A nanobody against a P-II family nitrogen regulator, one replacement at a time

The target is a P-II family nitrogen regulator from a Bacillota bacterium.

Target sequence: MYLLVAVINHKEQLNPVLEKFLGIGIKGATILDSTGMGRTILDCEAPLVGGLRKLLLGQCRSHNATIFSVVESKEKVEEAIQAIESVTGDLNKTGIGIAFAVPLEFVKGFAG

Starting nanobody, numbered sequentially along the chain rather than by an antibody scheme: EVQLVESGGGLVQAGGSLRLSCVASGISLEDSVMAWYRQPPGNERDWVATIDGDKANYADSVKGRFTVSRDNAKNTLYLQMNSLEPEDTATYYCWDSTEDIWGQGTLVTVSS

A model of the two together, with the target as the first chain:
Amino acid sequence: MYLLVAVINHKEQLNPVLEKFLGIGIKGATILDSTGMGRTILDCEAPLVGGLRKLLLGQCRSHNATIFSVVESKEKVEEAIQAIESVTGDLNKTGIGIAFAVPLEFVKGFAG
Amino acid sequence: EVQLVESGGGLVQAGGSLRLSCVASGISLEDSVMAWYRQPPGNERDWVATIDGDKANYADSVKGRFTVSRDNAKNTLYLQMNSLEPEDTATYYCWDSTEDIWGQGTLVTVSS
Repeated sequence: MYLLVAVINHKEQLNPVLEKFLGIGIKGATILDSTGMGRTILDCEAPLVGGLRKLLLGQCRSHNATIFSVVESKEKVEEAIQAIESVTGDLNKTGIGIAFAVPLEFVKGFAG
Repeated sequence: EVQLVESGGGLVQAGGSLRLSCVASGISLEDSVMAWYRQPPGNERDWVATIDGDKANYADSVKGRFTVSRDNAKNTLYLQMNSLEPEDTATYYCWDSTEDIWGQGTLVTVSS
């Protein structure tokens, strides 16, 4: 079992990604509003600490969505990354996002 | 100096066709991931299509009806829209991954 983590740099891509996940049998994911260090400086027009304060006060907006999903296999991880890239394009290109997976020692609550 | 300019929108009857253009200036589109989004009246911006090199991917709602393409010599992204439905009524935006910029949008209205 693997923890898949995906950071989508543009929230507008989140719903299409989740729809693709359903299409490949990924039934559950946790979604967090998020922002990256460099994106906070750019979008909030402030140094990182000042940008974080502006974000928390609603003076600028987070742009990223972070997805956590537990998946059964490396093959499913690869399938999920392909699904993400079908919406976002190549994650290795500048400004798109990042995805990675970590093997899990123990999982409870996976209703499969 | 970096700009994306969409054009080709207008009023069309259901079943009709339109071709949208997105002309880039100040950047080359050749190595970028490009996308089309649309914002229906009173709604959030939705993903329509992504092009990465020669690989194109589409939202399920437009698959088979819309075709994204680009002409690198003209530095232009296209969206061919066929079999238009009233639900396709929206402002259409192009997006460039390299500079993370949007065009100003072009309005498409599909009458029943």

Every structure and every statement about binding here comes from computed models; nothing was measured in a laboratory.

The first design changes the starting nanobody at two positions, V33->I in CDR1 and S97->P in CDR3. It is predicted to weaken binding greatly, so the starting nanobody remains the reference. There, V33 packs against G89, K93 and I96 of the target, while S97 only grazes T94 and I96. The modelled position of the new side chains is too uncertain to read contacts from. Proline stiffens the backbone, which may disturb CDR3, but the two replacements were made together and their effects cannot be separated.

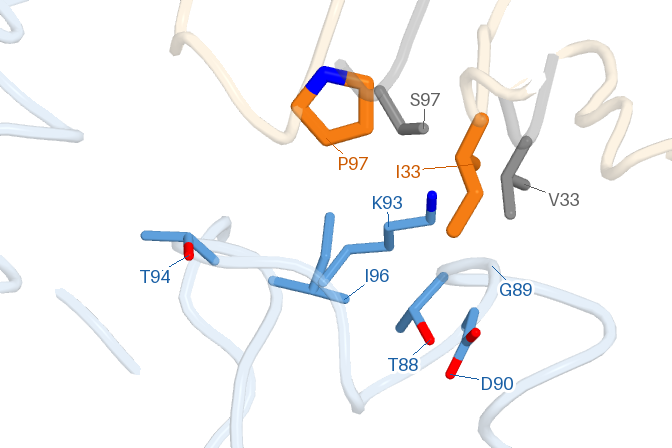
V33->I and S97->P near target residues T88, G89, D90, K93, T94 and I96, with the old side chains in gray, the new ones in orange and the target in blue. In every panel, a dashed line is a polar contact in that particular model; some don't hold up in repeat predictions, and the text doesn't count them.

Next come Y58->L in CDR2 and S97->D in CDR3, made together on the same reference. Predicted affinity decreases by a large margin, and the reference stands. Y58 has only a marginal contact with the target's K20, and S97 a similarly slight one with T94 and I96. No reliable placement emerges for either new residue, so the contacts do not explain the drop. Leucine gives up tyrosine's hydroxyl and aromatic ring, and aspartate brings a negative charge; either could matter.

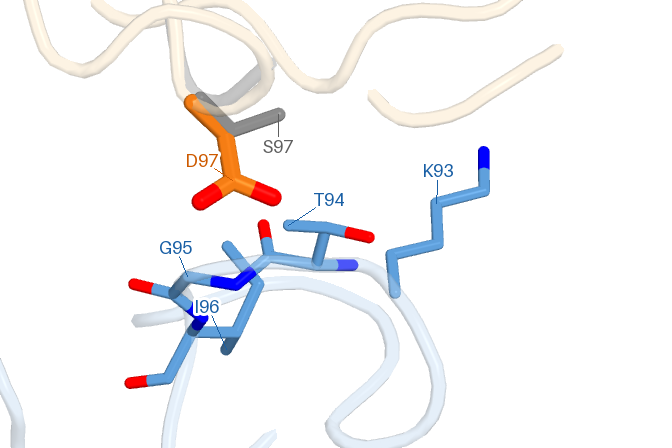
S97->D laid onto the earlier design's pose, with target residues K93, T94, G95 and I96.

The third design carries a single replacement, N57->Y in CDR2. It is predicted to be beneficial and becomes the new reference. N57 packs on S86 of the target, and Y57 packs on the same residue, so the list of contacts does not change. Tyrosine is larger and aromatic, and a plausible inference is that it covers more of the surface around S86 than asparagine can.

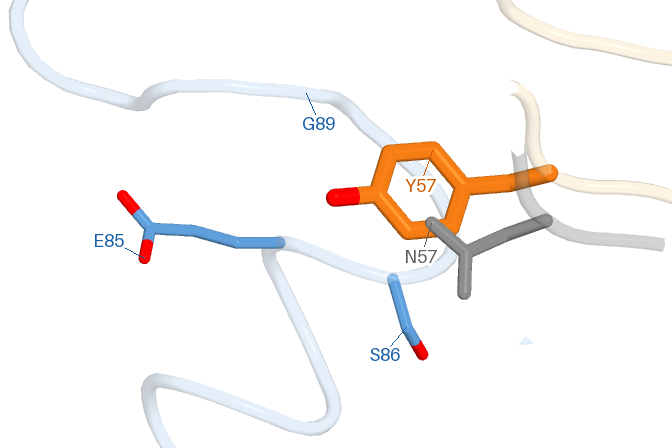
N57->Y beside target residues E85, S86 and G89.

T98->N, in CDR3, is then tried on the reference that carries Y57. The replacement is predicted to be neutral, and the reference is kept. T98 sits at the fringe of the interface, touching only T94 of the target, and N98 does the same. Exchanging one small polar side chain for another probably matters little where there is so little contact to alter.

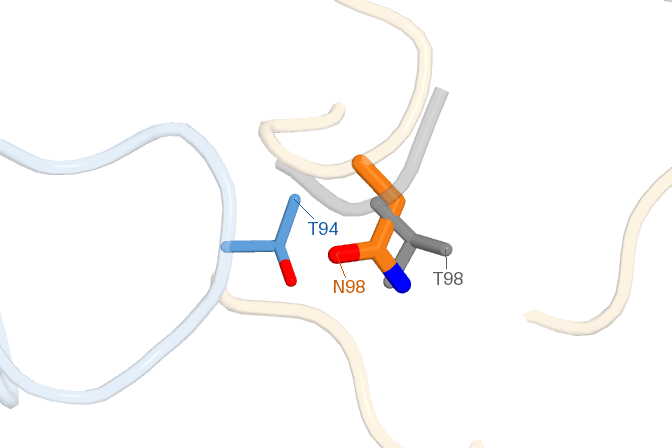
T98->N beside target residue T94.

In CDR2, T50->F is the next replacement. It is predicted to be strongly deleterious, and the reference does not change. The side chain of T50 hydrogen-bonds to the backbone of the target's V87. Phenylalanine is much bulkier and has no side-chain group able to form that bond, which may be why the model finds no dependable pose for it.

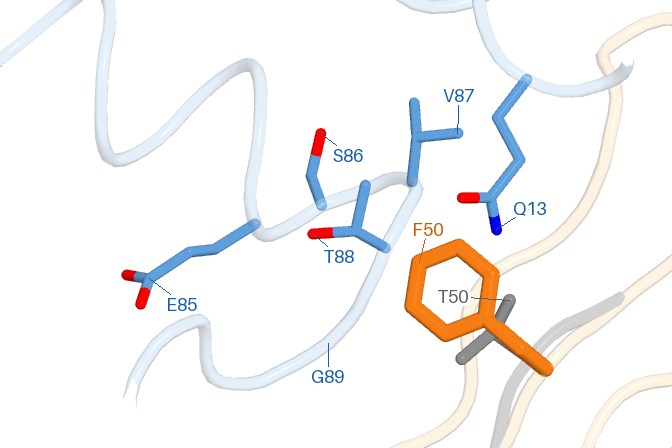
T50->F laid onto the earlier design's pose, with target residues Q13, E85, S86, V87, T88 and G89.

The following design pairs V33->N in CDR1 with S97->V in CDR3. It ranks higher than the reference and replaces it. V33 packs on K93 and I96; N33 keeps the contact with I96 and adds a side-chain hydrogen bond to the backbone of T88. At position 97, a faint contact with T94, G95 and I96 gives way to packing on H10. Elsewhere, the binder's D60 gains a salt bridge with K20, while D100 loses a hydrogen bond to H10. A polar group at 33 and a greasy one at 97 both seem to suit their surroundings, but the pair was tested together, so neither can claim the gain.

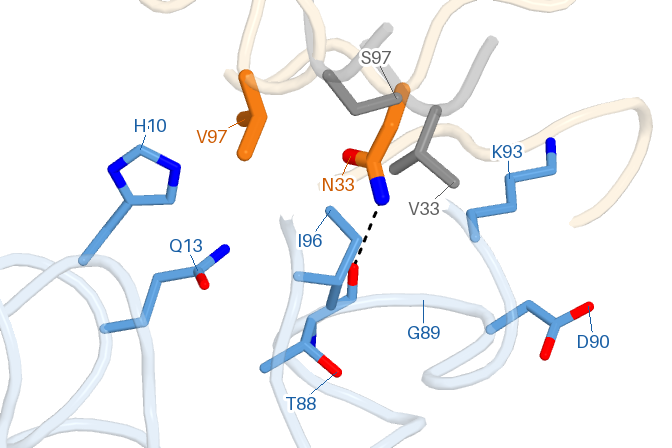
V33->N and S97->V with target residues H10, Q13, T88, G89, D90, K93 and I96.

V97->N now returns a polar residue to CDR3, alone. It is predicted to diminish binding sharply, and the reference holds. V97 packs on H10, whereas N97 hydrogen-bonds to H10 and packs on I96. The local contacts therefore look no poorer, yet others disappear: Y37 loses its hydrogen bond to the backbone of E12, W47 its packing on K20, and W95 its packing on E12. The polar side chain may cost more here than its new bond repays.

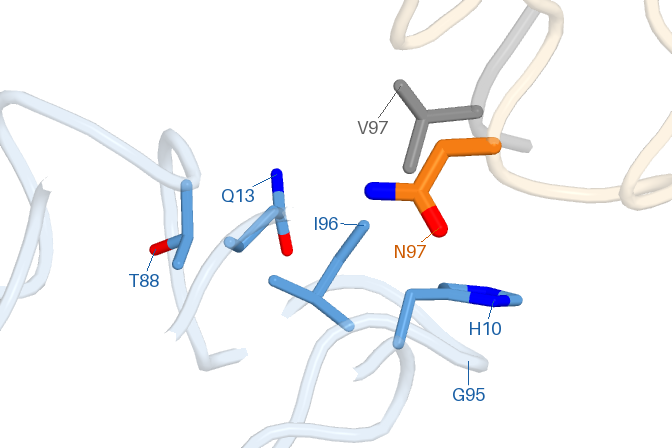
V97->N with target residues H10, Q13, T88, G95 and I96.

N33->V in CDR1 and Y57->N in CDR2 are next, restoring the starting residues at both positions while V97 stays. The design ranks far lower than the reference, which is retained. N33 had bonded to the backbone of T88 and packed on I96, and Y57 had packed on S86. The model places neither restored residue with confidence. Valine's side chain cannot hydrogen-bond and asparagine is smaller than tyrosine, so both changes could contribute, in unknown shares.

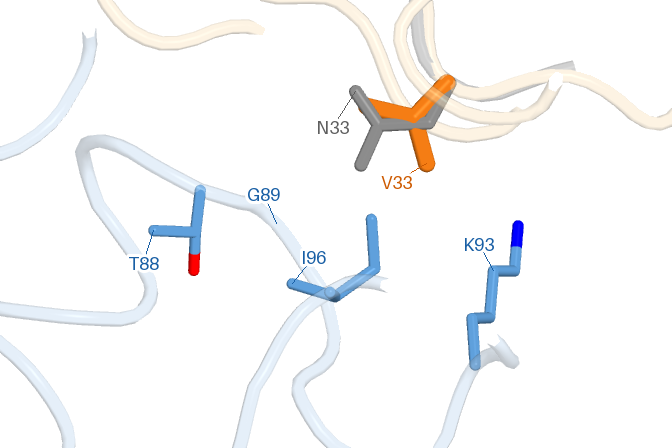
N33->V laid onto the earlier design's pose, with target residues T88, G89, K93 and I96.

At the end of CDR3, D100->Q is tested by itself. Predicted affinity falls steeply, and the reference is unchanged. D100 packs on H10 and forms a salt bridge with R39 of the target. Glutamine is polar but uncharged, so it cannot replace that salt bridge, a likely part of the loss. Its own pose is not settled enough to describe.

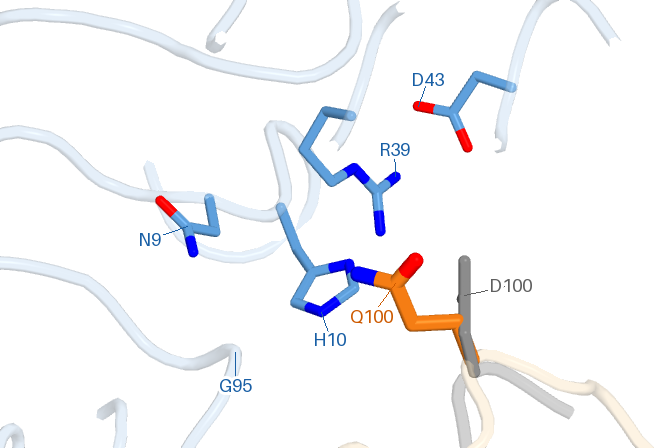
D100->Q laid onto the earlier design's pose, with target residues N9, H10, R39, D43 and G95.

V97->G takes away the side chain at position 97. This too is predicted to be highly deleterious, leaving the reference in place. The packing of V97 on H10 is replaced by a weak brush with T94, G95 and I96. Y37 and W47 again lose their contacts with E12 and K20, and D52 comes close to the target's D90, a pairing of like charges. Glycine offers no nonpolar side chain to bury, which probably accounts for some of the drop.

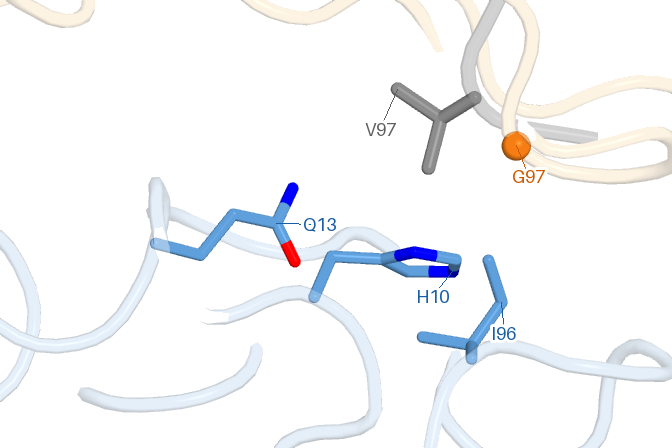
V97->G with target residues H10, Q13 and I96.

T50->N revisits CDR2 with a polar replacement. Binding is nevertheless predicted to be much weaker, and the reference stays. T50 both hydrogen-bonds to the backbone of V87 and packs on V87; N50 keeps the bond but loses the packing. Y57 picks up a contact with E85, which does not make up the difference. Asparagine lacks threonine's methyl group, and that may be what the contact with V87 misses.

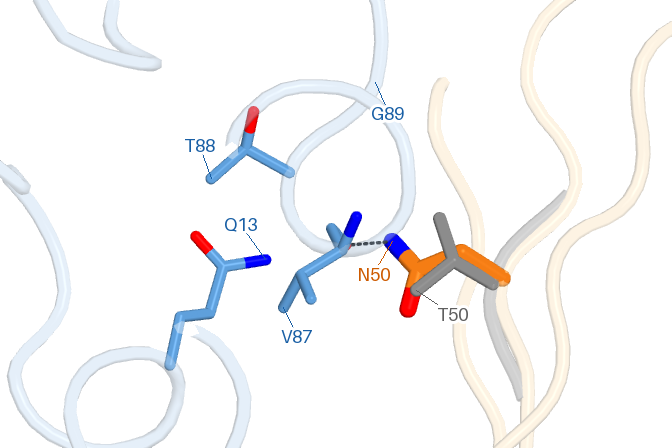
T50->N with target residues Q13, V87, T88 and G89.

D100->I puts a nonpolar side chain where the acid was. The replacement is predicted to weaken binding greatly, so the reference is kept. D100 packs on H10 and pairs with R39; isoleucine can still offer bulk but carries no charge for the arginine. No firm placement of I100 is available to show what it does instead.

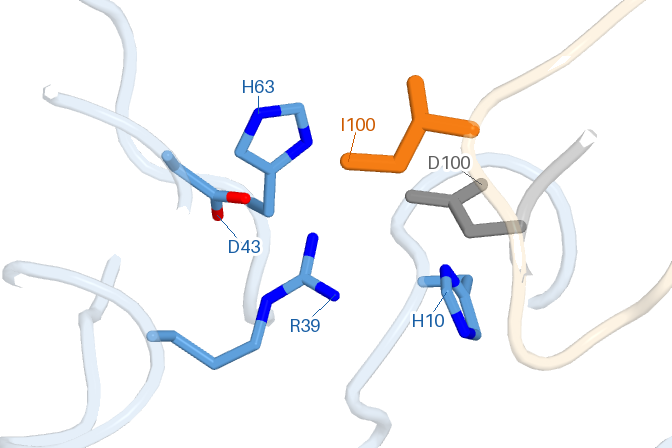
D100->I laid onto the earlier design's pose, with target residues H10, R39, D43 and H63.

D52->L in CDR2 is combined with V97->A in CDR3. The pair is predicted to be strongly deleterious, and the reference remains. D52 packs on G89 and K93, hydrogen-bonds to the backbone of D90 and forms a salt bridge with K93. Leucine can form neither polar link, and alanine is smaller than the valine that packs on H10. Both are plausible sources of loss, but the model is unsure of both poses and the effects cannot be divided.

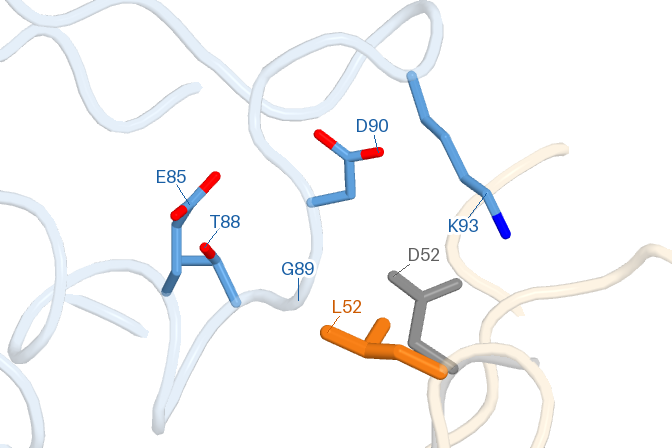
D52->L laid onto the earlier design's pose, with target residues E85, T88, G89, D90 and K93.

D100->T tries a small polar residue at position 100. It ranks far below the reference, which does not move. T100 keeps only a slight contact with H10, and the salt bridge with R39 is gone. The backbone of Y58 gains a hydrogen bond to K20, while N33 loses its packing on I96. As with glutamine and isoleucine, the missing negative charge is a reasonable suspect.

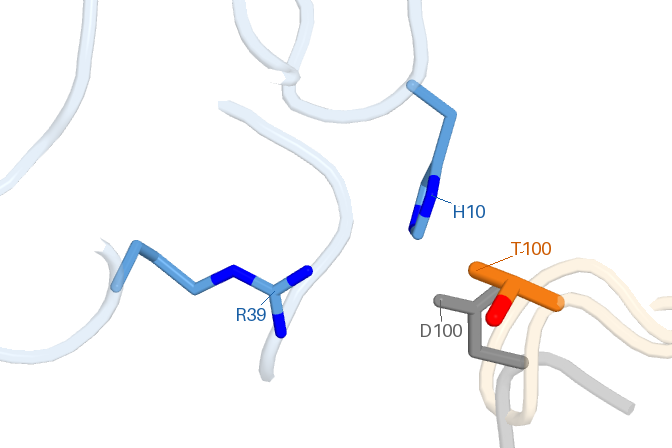
D100->T with target residues H10 and R39.

D52->S is then tried alone in CDR2. The replacement is predicted to strengthen binding, and this design becomes the reference. S52 gives up the salt bridge with K93 but still packs on G89 and hydrogen-bonds to the backbone of D90. N33 now also bonds to the backbone of D90 and packs on G89, and W47 reaches S86. Two other salt bridges drop out, D60 with K20 and D100 with R39. A small, neutral, polar side chain appears to fit here, perhaps because it keeps the bond without placing a negative charge near D90.

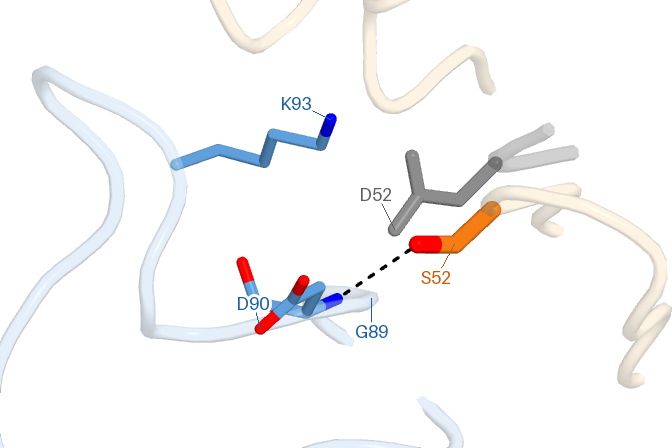
D52->S with target residues G89, D90 and K93.

The last design joins N33->Y in CDR1 and S52->L in CDR2. It is predicted to diminish binding severely, and the reference is not replaced. N33 bonds to the backbones of T88 and D90 and packs on G89, K93 and I96, while S52 packs on G89 and bonds to the backbone of D90. Tyrosine is much larger than asparagine, and leucine cannot hydrogen-bond through its side chain. Neither residue settles into a trusted pose, and their shares of the loss are unknown.

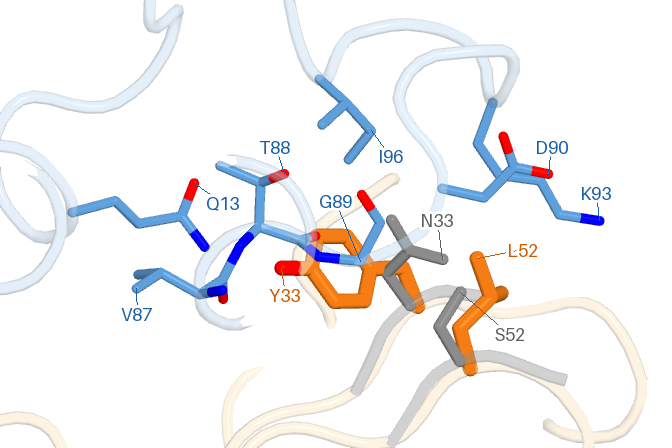
N33->Y and S52->L laid onto the earlier design's pose, with target residues Q13, V87, T88, G89, D90, K93 and I96.

The best design overall is therefore the one reached with D52->S. It carries N33, S52, Y57 and V97, and is predicted to bind far better than the starting nanobody.

Final sequence: EVQLVESGGGLVQAGGSLRLSCVASGISLEDSNMAWYRQPPGNERDWVATISGDKAYYADSVKGRFTVSRDNAKNTLYLQMNSLEPEDTATYYCWDVTEDIWGQGTLVTVSS

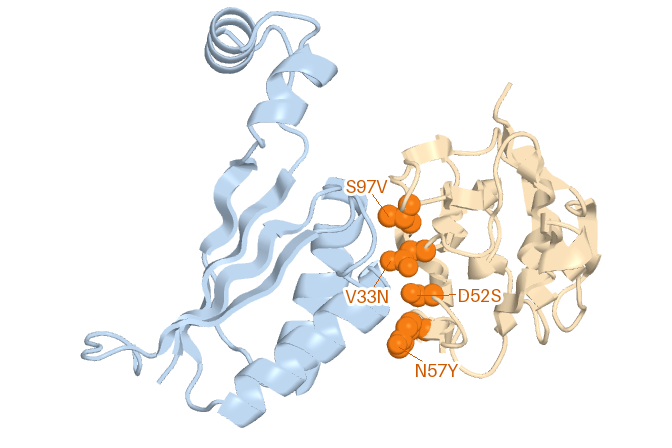
The whole final complex, with the target in pale blue, the binder in pale orange and the side chains that differ from the start as orange spheres.

Taken together, the predictions favor a binder that meets the G89-D90 stretch of this target, and the residues beside it, with small polar side chains. At position 52, serine does better than aspartate, and leucine fails in both designs that carry it, though always with a partner change. At 33, asparagine is favored over valine, isoleucine and tyrosine, again only from paired replacements. Position 50 wants threonine, which both bonds to and packs on V87: phenylalanine and asparagine each fail alone. Position 57 favors tyrosine against S86.

In CDR3, position 97 favors valine near H10 and I96. Asparagine and glycine each lose heavily on their own, while proline, aspartate and alanine fail only in company. Position 100 should stay aspartate, since glutamine, isoleucine and threonine all fall far behind. Its charge is the likely reason, although the best design shows no salt bridge to R39, so that bond cannot be the whole story. Position 98 tolerates asparagine. Y37, W47 and W95 contribute much of the remaining contact, with E12, P16, V87 and H10 among their partners, but they were never varied; keeping them is prudent rather than proven. What to avoid is bulk or grease where the target's backbone offers hydrogen bonds, and polar or missing side chains at 97.